# Editing a nanobody against large ribosomal subunit protein bL21

The target was large ribosomal subunit protein bL21: MYAVIKTGGKQYKVAVGEKLKVEQIPADIDAEITLDQVLAVGEGESIKFGTPLVSGASVKATVVSQGRHKKVTIFKMRRRKHYQKHGGHRQNYTELRIDAINA

The starting nanobody, numbered sequentially along its chain, was: QVQLQESGGGLVQPGGSLRLSCAASGFTFENHNMYWVRQAPEKGLEWVSTIFYEDGEEYYADSVKGRFTVSRDNAKNTLYLQMNSLKPEDAAQYYCAKPKGDDAYSWDSYRGQGTQVTVSS

Co-folded model of the target and the binder:
């Protein structure tokens, strides 16, 4: 059984027991989170289609780690005039373990 | 009663294009969302694309976004999938699908026999 979930503007195809890195989710390590933006759920030769979400479907996951690779602009200066995020996107991530797919 | 028939598959080189068609009958085509799915050997069905009947909104799996375009012609009761920049990982049997119920709780869907897409490397 797999689910296609959407989080942080991106899609992920997941199955129970998998780990994956997603766009950052503000949660503590070991927290349980519920991902309810499910676009499809497949099992063998069967599939539930979202319209655009699969109603009542959810994925339960545990936060395994938080973004270690790049939290870059942690330095702050004060001065300024206005704060401007310039192009270059910083890829903070949250690593999840998929605990259950509820369809 | 509900019948779906896919066509347009074939053998193509990486980077090539194919256009799939799905002829539909036995239901009021313009009142139903339509879906493309695919199945590679020894794998389950994978959702590829959705087109909504009300506003024509198109949804794509991220793996095909920017390369595939779903469309429909309600006058011809036909669903299309334009596939560009094909990759070996796109090789699969492609099906159009319609859920048997009107909501997202149904595991059952109508689909045709499928059409094979093969991408030679």
């Amino acid at each position: 059984m797999y689910a296609v979930i959407k989080t942080g503007g991106k899609q992920y195809k997941v199955a129970v027991g998998e780990k994956l890195k997603v766009e950052q989710i503000p949660a503590d390590i070991d927290a349980e989170i519920t991902l309810d933006q499910v676009l499809a759920v497949g099992e063998g030769e069967s599939i539930k289609f979202g319209t655009p979400l699969v109603s009542g479907a959810s994925v339960k996951a545990t936060v395994v780690s938080q973004g270690r690779h790049k939290k870059v602009t942690i330095f702050k200066m004060r001065r300024r005039k206005h704060y401007q995020k310039h192009g270059g996107h910083r890829q903070n991530y949250t690593e999840l373990r998929i605990d259950a797919i509820n369809a | 009663q509900v019948q779906l028939q896919e066509s347009g598959g074939g053998l193509v080189q990486p980077g090539g294009s194919l256009r799939l068609s799905c002829a539909a009958s036995g239901f009021t085509f313009e009142n139903h969302n339509m879906y493309w799915v695919r199945q590679a050997p020894e794998k389950g069905l994978e959702w590829v694309s959705t087109i909504f009947y009300e506003d024509g909104e198109e949804y794509y799996a991220d793996s095909v976004k920017g390369r595939f375009t779903v469309s429909r012609d309600n006058a011809k009761n036909t669903l299309y999938l334009q596939m560009n920049s094909l990759k070996p990982e796109d090789a699969a049997q492609y099906y159009c699908a319609k859920p048997k119920g009107d909501d997202a709780y149904s595991w059952d869907s109508y689909r045709g026999q499928g059409t094979q897409v093969t991408v030679s490397s």

Every structure and every effect on binding described here was computed rather than measured.

## Trp107Pro/Ser109Glu

For Trp107Pro/Ser109Glu, the prediction was much weaker binding than the starting design, which remained the parent sequence. Trp107, in the binder's CDR3, had lain across target Val41, Gly42, Glu43, Ser46, Ile47, Lys48 and Ala103, while Ser109 grazed target Phe49. The mutant could not be placed reliably. Losing the broad indole ring was a plausible cause, though a new charge beside Phe49 may also have hurt.

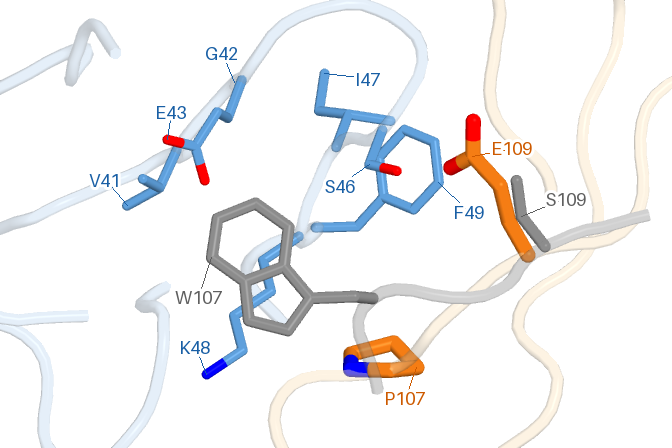
Trp107Pro/Ser109Glu overlaid on the parent pose near target Val41, Ile47 and Phe49, with old side chains gray, new ones orange and target residues blue. Throughout, dashed lines are the polar contacts of just the one model drawn; a bond that most other predictions lack is treated as absent in the text.

## Ala104Pro/Tyr105Asp

Once Ala104Pro/Tyr105Asp was introduced, the nanobody became a far weaker binder in the model. In CDR3, Ala104 had skimmed target Lys48, Phe49 and Thr51, and Tyr105 had rested against target Ser55 and hydrogen-bonded to it. No convincing complex emerged, and the effect of stiffening the loop could not be separated from that of trading a ring for a carboxylate.

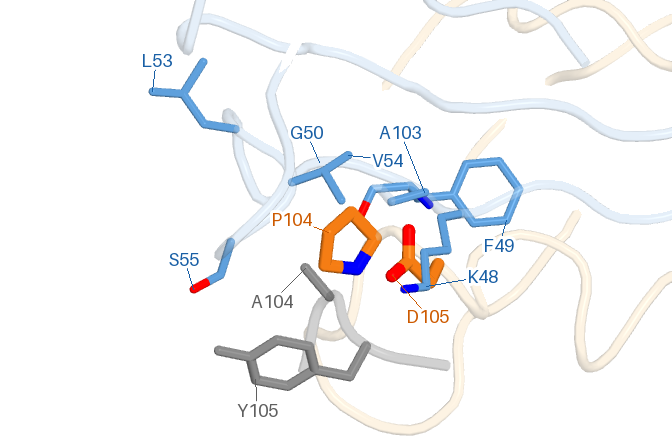
Ala104Pro/Tyr105Asp overlaid on the parent pose near target Lys48, Phe49 and Ser55.

## Phe52Trp

With Phe52Trp, the binder was expected to bind much less tightly. Phe52, in CDR2, had sat against Thr51 and Pro52 of a target loop, and proline is a good partner for an aromatic face. Tryptophan kept that chemistry yet gave no dependable pose, suggesting that the larger ring fitted poorly.

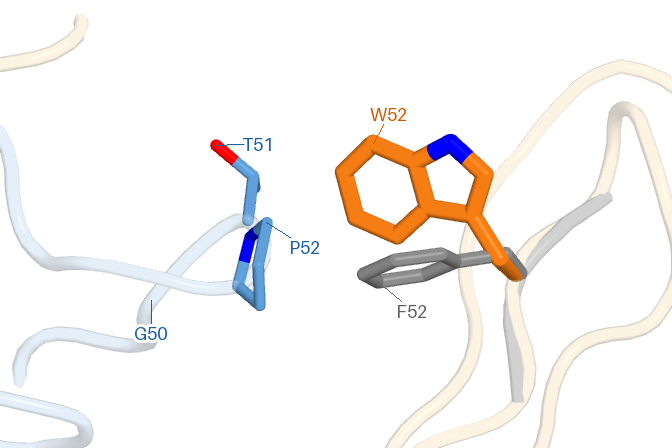
Phe52Trp superimposed on the parent pose beside target Gly50, Thr51 and Pro52.

## Tyr35Trp/Ser106Asp

After Tyr35Trp/Ser106Asp, the binder was predicted to bind far more loosely. Binder Tyr35 had pressed against target Phe49 and hydrogen-bonded to the backbone of target Gly50, whereas Ser106 only brushed target Ile47 and Lys48. The mutant's position was uncertain. Tryptophan, bulkier and lacking the hydroxyl, seemed the likelier culprit, but the aspartate could not be excluded.

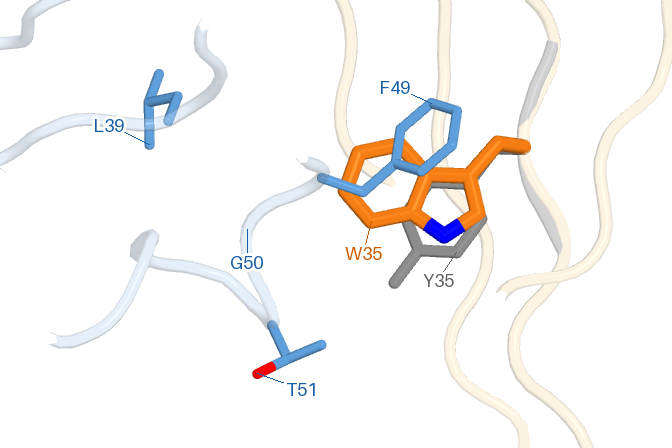
Tyr35Trp overlaid on the parent pose among target Leu39, Phe49, Gly50 and Thr51.

## Tyr35His

For Tyr35His, the computed call was much worse. Histidine can both stack and form hydrogen bonds, but no reliable complex formed. Its smaller, more polar ring may have covered target Phe49 less well than tyrosine did and fallen short of the Gly50 backbone.

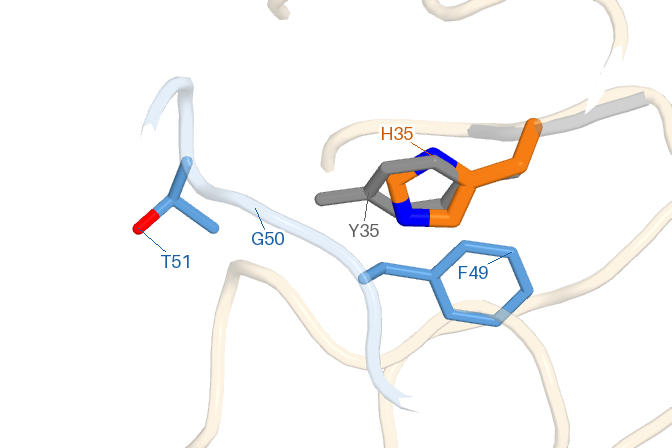
Tyr35His superimposed on the parent pose beside target Phe49, Gly50 and Thr51.

## Asn33Asp/Ala104Phe

Once Asn33Asp/Ala104Phe was introduced, predicted binding became far weaker. Both binder residues had been peripheral, with Asn33 of CDR1 just reaching target Thr51 and Ala104 skimming target Lys48, Phe49 and Thr51. The mutant had no trustworthy pose, and those light contacts did not explain so large a loss.

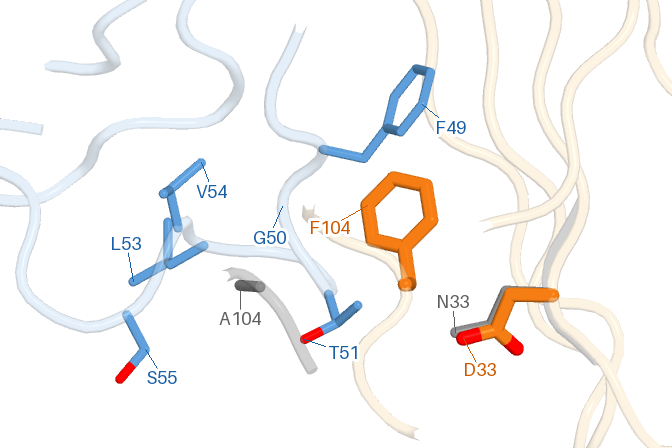
Asn33Asp/Ala104Phe overlaid on the parent pose near target Phe49, Thr51 and Ser55.

## Pro99Leu

With Pro99Leu, the binder was expected to bind less tightly. Pro99, near the base of CDR3, had been one of several binder residues surrounding target Phe49. Leucine is also nonpolar, but the mutant could not be positioned with confidence, so proline's compact shape or its restraint on the backbone probably mattered.

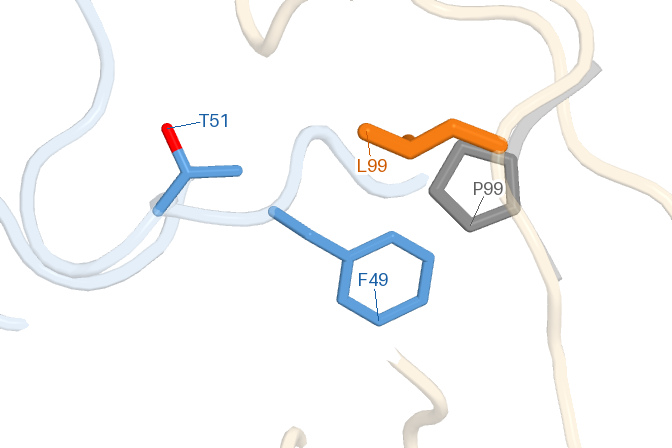
Pro99Leu beside target Phe49 and Thr51.

## Ser109Ile

After Ser109Ile, the binder was predicted to bind more tightly. Serine had scarcely reached target Phe49, whereas isoleucine lay against both Ile47 and Phe49. A branched hydrocarbon suits this nonpolar face of the target strand, and the gain apparently outweighed a lost hydrogen bond from binder Arg111 to the backbone of target Glu45. This mutant became the parent sequence.

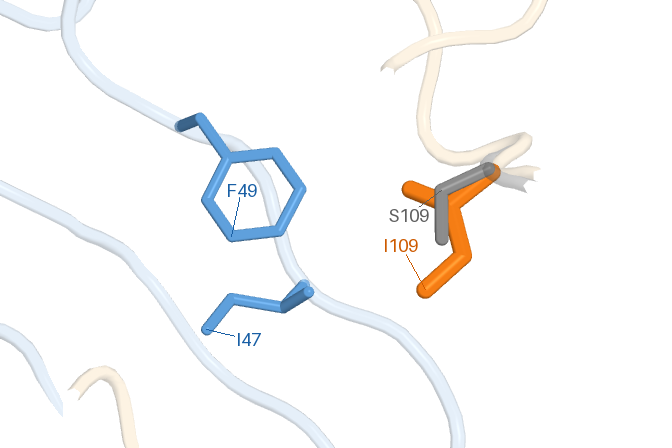
Ser109Ile beside target Ile47 and Phe49.

## Ala104Asp/Ile109Ala

For Ala104Asp/Ile109Ala, the computed call was far worse than the new parent sequence. Binder Ala104 had lightly touched target Lys48, and Ile109 had covered target Ile47 and Phe49. No credible pose remained. Trimming the isoleucine, adding a charge at the interface edge, or both could have been responsible.

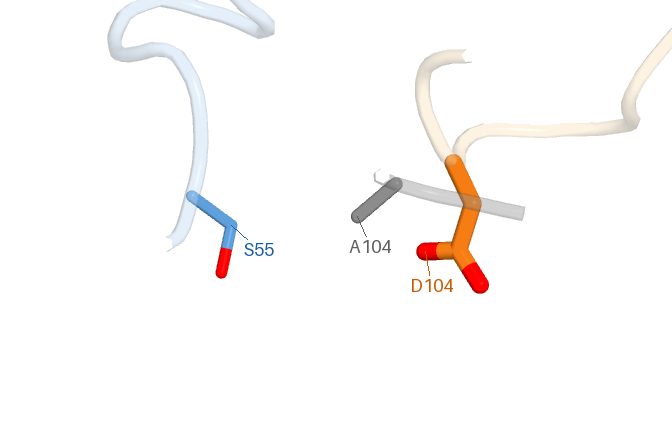
Ala104Asp near target Ser55.

## Trp107His

Once Trp107His was introduced, the nanobody became a much weaker binder in the model. In the parent sequence, Trp107 spanned target Val41 to Glu43, Ser46 to Lys48, Met1 and Ala103. Histidine gave no well-defined complex, presumably because a small polar ring could not cover that surface.

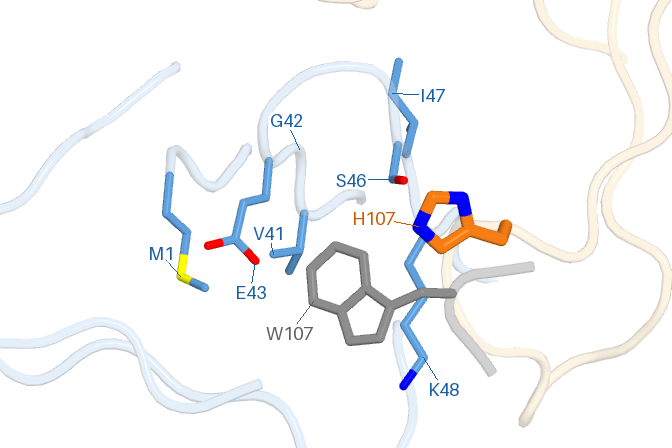
Trp107His among target Met1, Val41, Glu43, Ile47 and Lys48.

## Ser106Asp/Trp107Phe

With Ser106Asp/Trp107Phe, the binder was expected to bind less tightly. Phe107 held on to target Val41, Ser46, Ile47 and Lys48 but lost Met1, Gly42, Glu43 and Ala103. Asp106, like the serine, only grazed target Lys48 and formed no salt bridge. Binder Val37 gained contact with target Ile47, apparently too little to compensate.

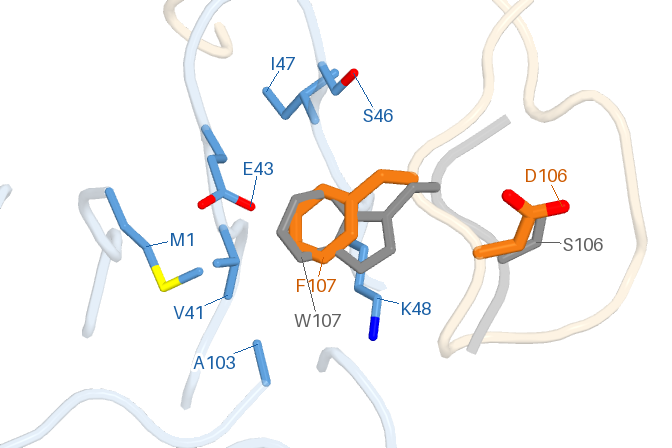
Ser106Asp/Trp107Phe near target Met1, Val41, Ile47, Lys48 and Ala103.

## Ser106Gln/Trp107His

After Ser106Gln/Trp107His, the binder was predicted to bind far more loosely. Ser106 had offered only a glancing contact with target Lys48, next to the extensive footprint of Trp107, and the mutant could not be placed reliably. Histidine alone had already caused a large loss, and glutamine did not rescue it.

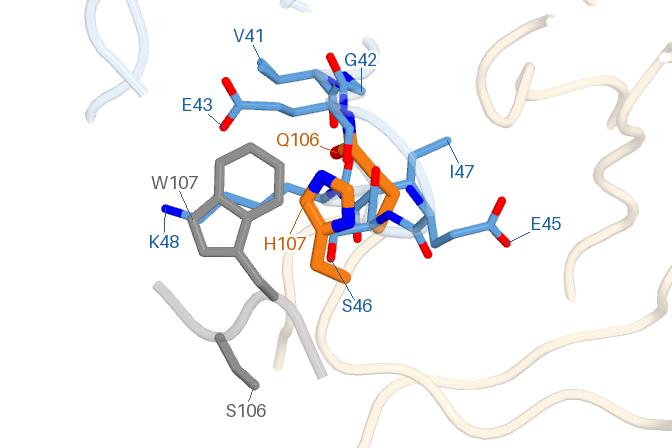
Ser106Gln/Trp107His overlaid on the parent pose near target Val41, Glu43, Ser46 and Lys48.

## Tyr35Met

For Tyr35Met, the prediction was much worse binding. Methionine offered neither the ring that had met target Phe49 nor a hydroxyl for the Gly50 backbone, and no convincing pose was found. A flexible hydrophobic chain was apparently not enough here.

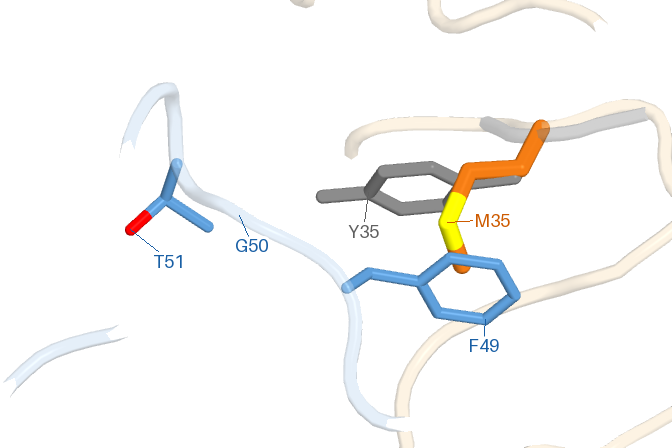
Tyr35Met superimposed on the parent pose beside target Phe49, Gly50 and Thr51.

## Tyr35Phe/Tyr59Leu

Once Tyr35Phe/Tyr59Leu was introduced, modelled binding became weaker. Binder Tyr35 had engaged target Phe49 and Gly50, and Tyr59 of CDR2 had leaned on target Pro52. The mutant adopted a different pose, with Phe35 against target Gln24 and Pro26, and Leu59 against target Ile25, Ile33 and Leu35. The move suggested that one or both tyrosines helped hold the original site.

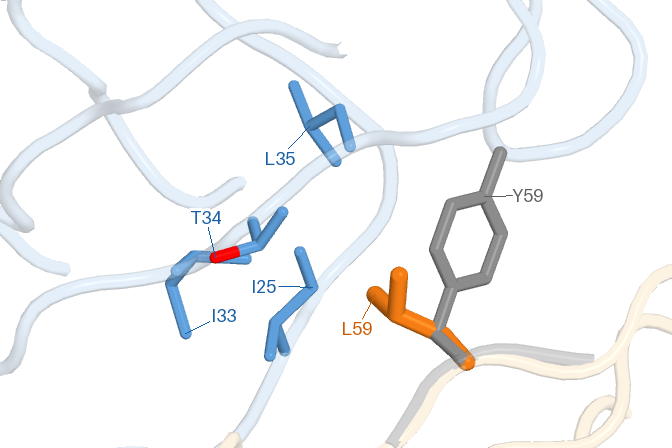
Tyr59Leu near target Ile25, Ile33, Thr34 and Leu35, with the parent binder overlaid on the mutant's pose.

## Ala104Pro/Tyr105Met

With Ala104Pro/Tyr105Met, the binder was expected to bind more tightly. In the current parent sequence, the backbone of Tyr105 hydrogen-bonded to target Lys48. In the mutant, the backbone of Pro104 took that role and Met105 only brushed the lysine. Binder Trp107 gained a backbone hydrogen bond to target Ser46, while binder Val37 and Leu45 picked up target Ile47 and Ser46, respectively. Ile109, however, lost its packing against target Ile47 and Phe49.

The benefit seemed to come from CDR3 settling differently along the target strand. Ala104Pro had fared badly alongside Tyr105Asp, before Ser109Ile was present, so its context probably mattered, and neither edit could take sole credit. Both were carried into the parent sequence.

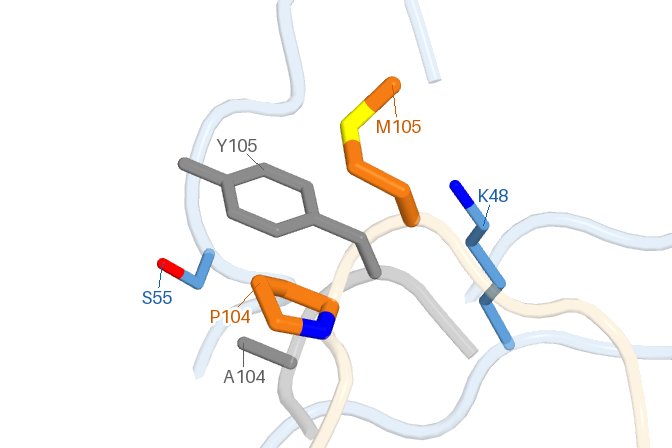
Ala104Pro/Tyr105Met near target Lys48 and Ser55.

## Tyr35Phe/Ala97Val

After Tyr35Phe/Ala97Val, the binder was predicted to bind much more loosely. Binder Tyr35 and Ala97 had both lined the pocket around target Phe49, and the mutant had no dependable pose. Valine may have crowded that pocket, or the missing hydroxyl may have mattered.

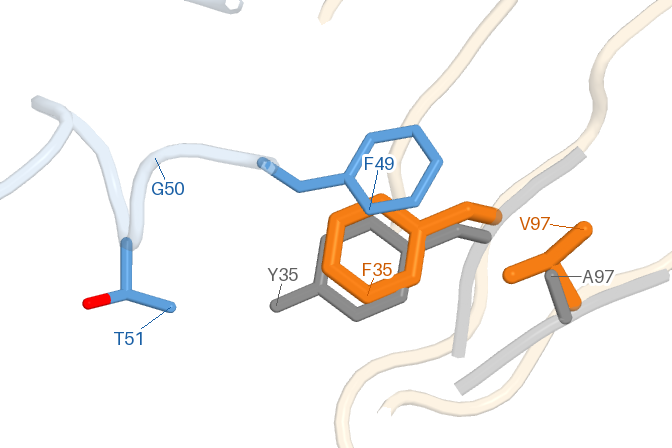
Tyr35Phe/Ala97Val beside target Phe49, Gly50 and Thr51.

## Phe52Lys/Met105Trp

For Phe52Lys/Met105Trp, the computed call was no real difference, and the parent sequence was kept. Lys52 merely grazed target Thr51, where phenylalanine had covered Thr51 and Pro52, and Trp105 touched target Lys48 as lightly as methionine had. Binder Ile109 regained target Ile47, while Trp107 lost its hydrogen bond to target Ser46. These changes may have cancelled out, but a ring at position 52 appeared dispensable in this setting.

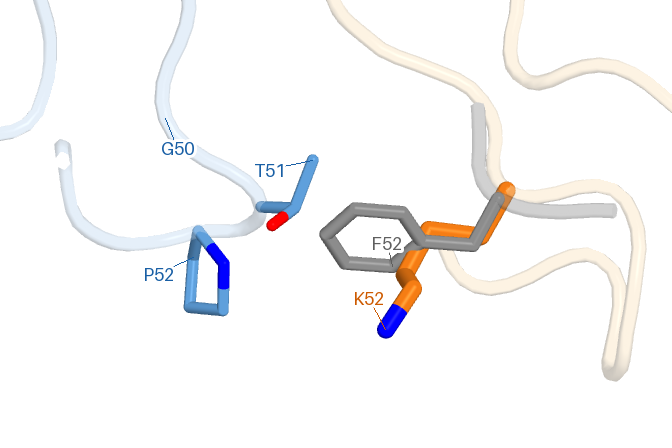
Phe52Lys beside target Gly50, Thr51 and Pro52.

## Trp107Phe

Once Trp107Phe was introduced, the nanobody became a weaker binder in the model. Phe107 kept the backbone hydrogen bond to target Ser46 and much of the packing, but no longer reached target Met1, Gly42 or Ala103. Binder Ile109 returned to target Ile47 and Phe49 without making up the difference. This single edit suggested that the full breadth of the indole counted.

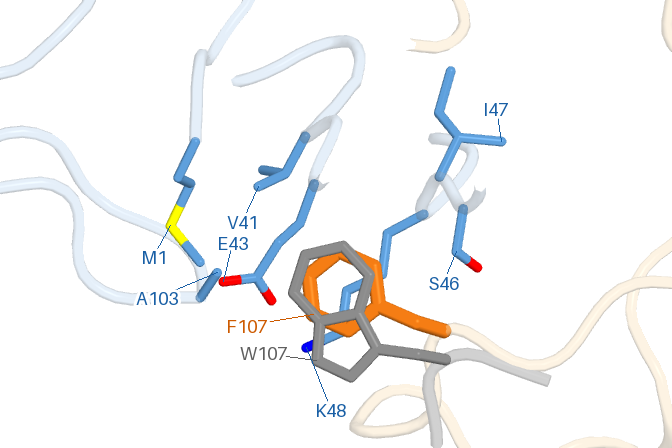
Trp107Phe among target Met1, Val41, Ser46, Lys48 and Ala103.

## Ala104Pro/Tyr105Met/Ser109Ile and what bL21 wants

The best design overall carried Ala104Pro/Tyr105Met/Ser109Ile: QVQLQESGGGLVQPGGSLRLSCAASGFTFENHNMYWVRQAPEKGLEWVSTIFYEDGEEYYADSVKGRFTVSRDNAKNTLYLQMNSLKPEDAAQYYCAKPKGDDPMSWDIYRGQGTQVTVSS

It was predicted to bind far better than the starting nanobody, although confidence in its modelled interface was only moderate.

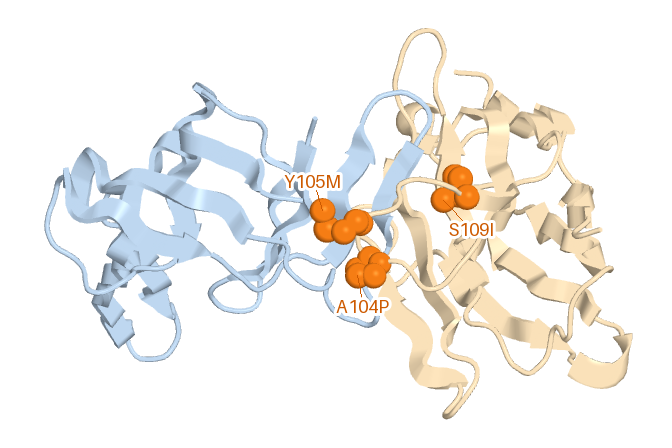
The whole final complex, with the target pale blue, the binder pale orange and the Ala104Pro/Tyr105Met/Ser109Ile side chains as orange spheres.

The predictions favored a binder that enclosed target Phe49 with Tyr35, Val37, Trp47, Ala97 and Pro99, and laid a large aromatic residue across the neighboring strands. At binder position 107, tryptophan did best, phenylalanine worse and histidine far worse. Position 35 appeared to need tyrosine, since every mutant that replaced it lost ground, and compact residues were preferred at 99 and possibly 97.

The framework supplied polar contacts that no edit tested directly. Binder Gln39 and Arg111 engaged target Glu45, binder Tyr60 and Asp62 engaged target Gln11, and the backbone of binder Leu45 bonded to target Tyr2 and Gly44. In CDR2, Phe52 and Tyr59 rested on target Pro52.

The predicted gains came from CDR3 on either side of Trp107: a hydrophobic isoleucine at 109, although its packing did not persist in the best design, and proline at 104 paired with methionine at 105. The predictions argued against shrinking Trp107, reshaping the pocket for target Phe49 or putting tryptophan at 52. Every mutant that added an acidic residue also fared worse, though always alongside another edit, so the case against negative charge remained tentative.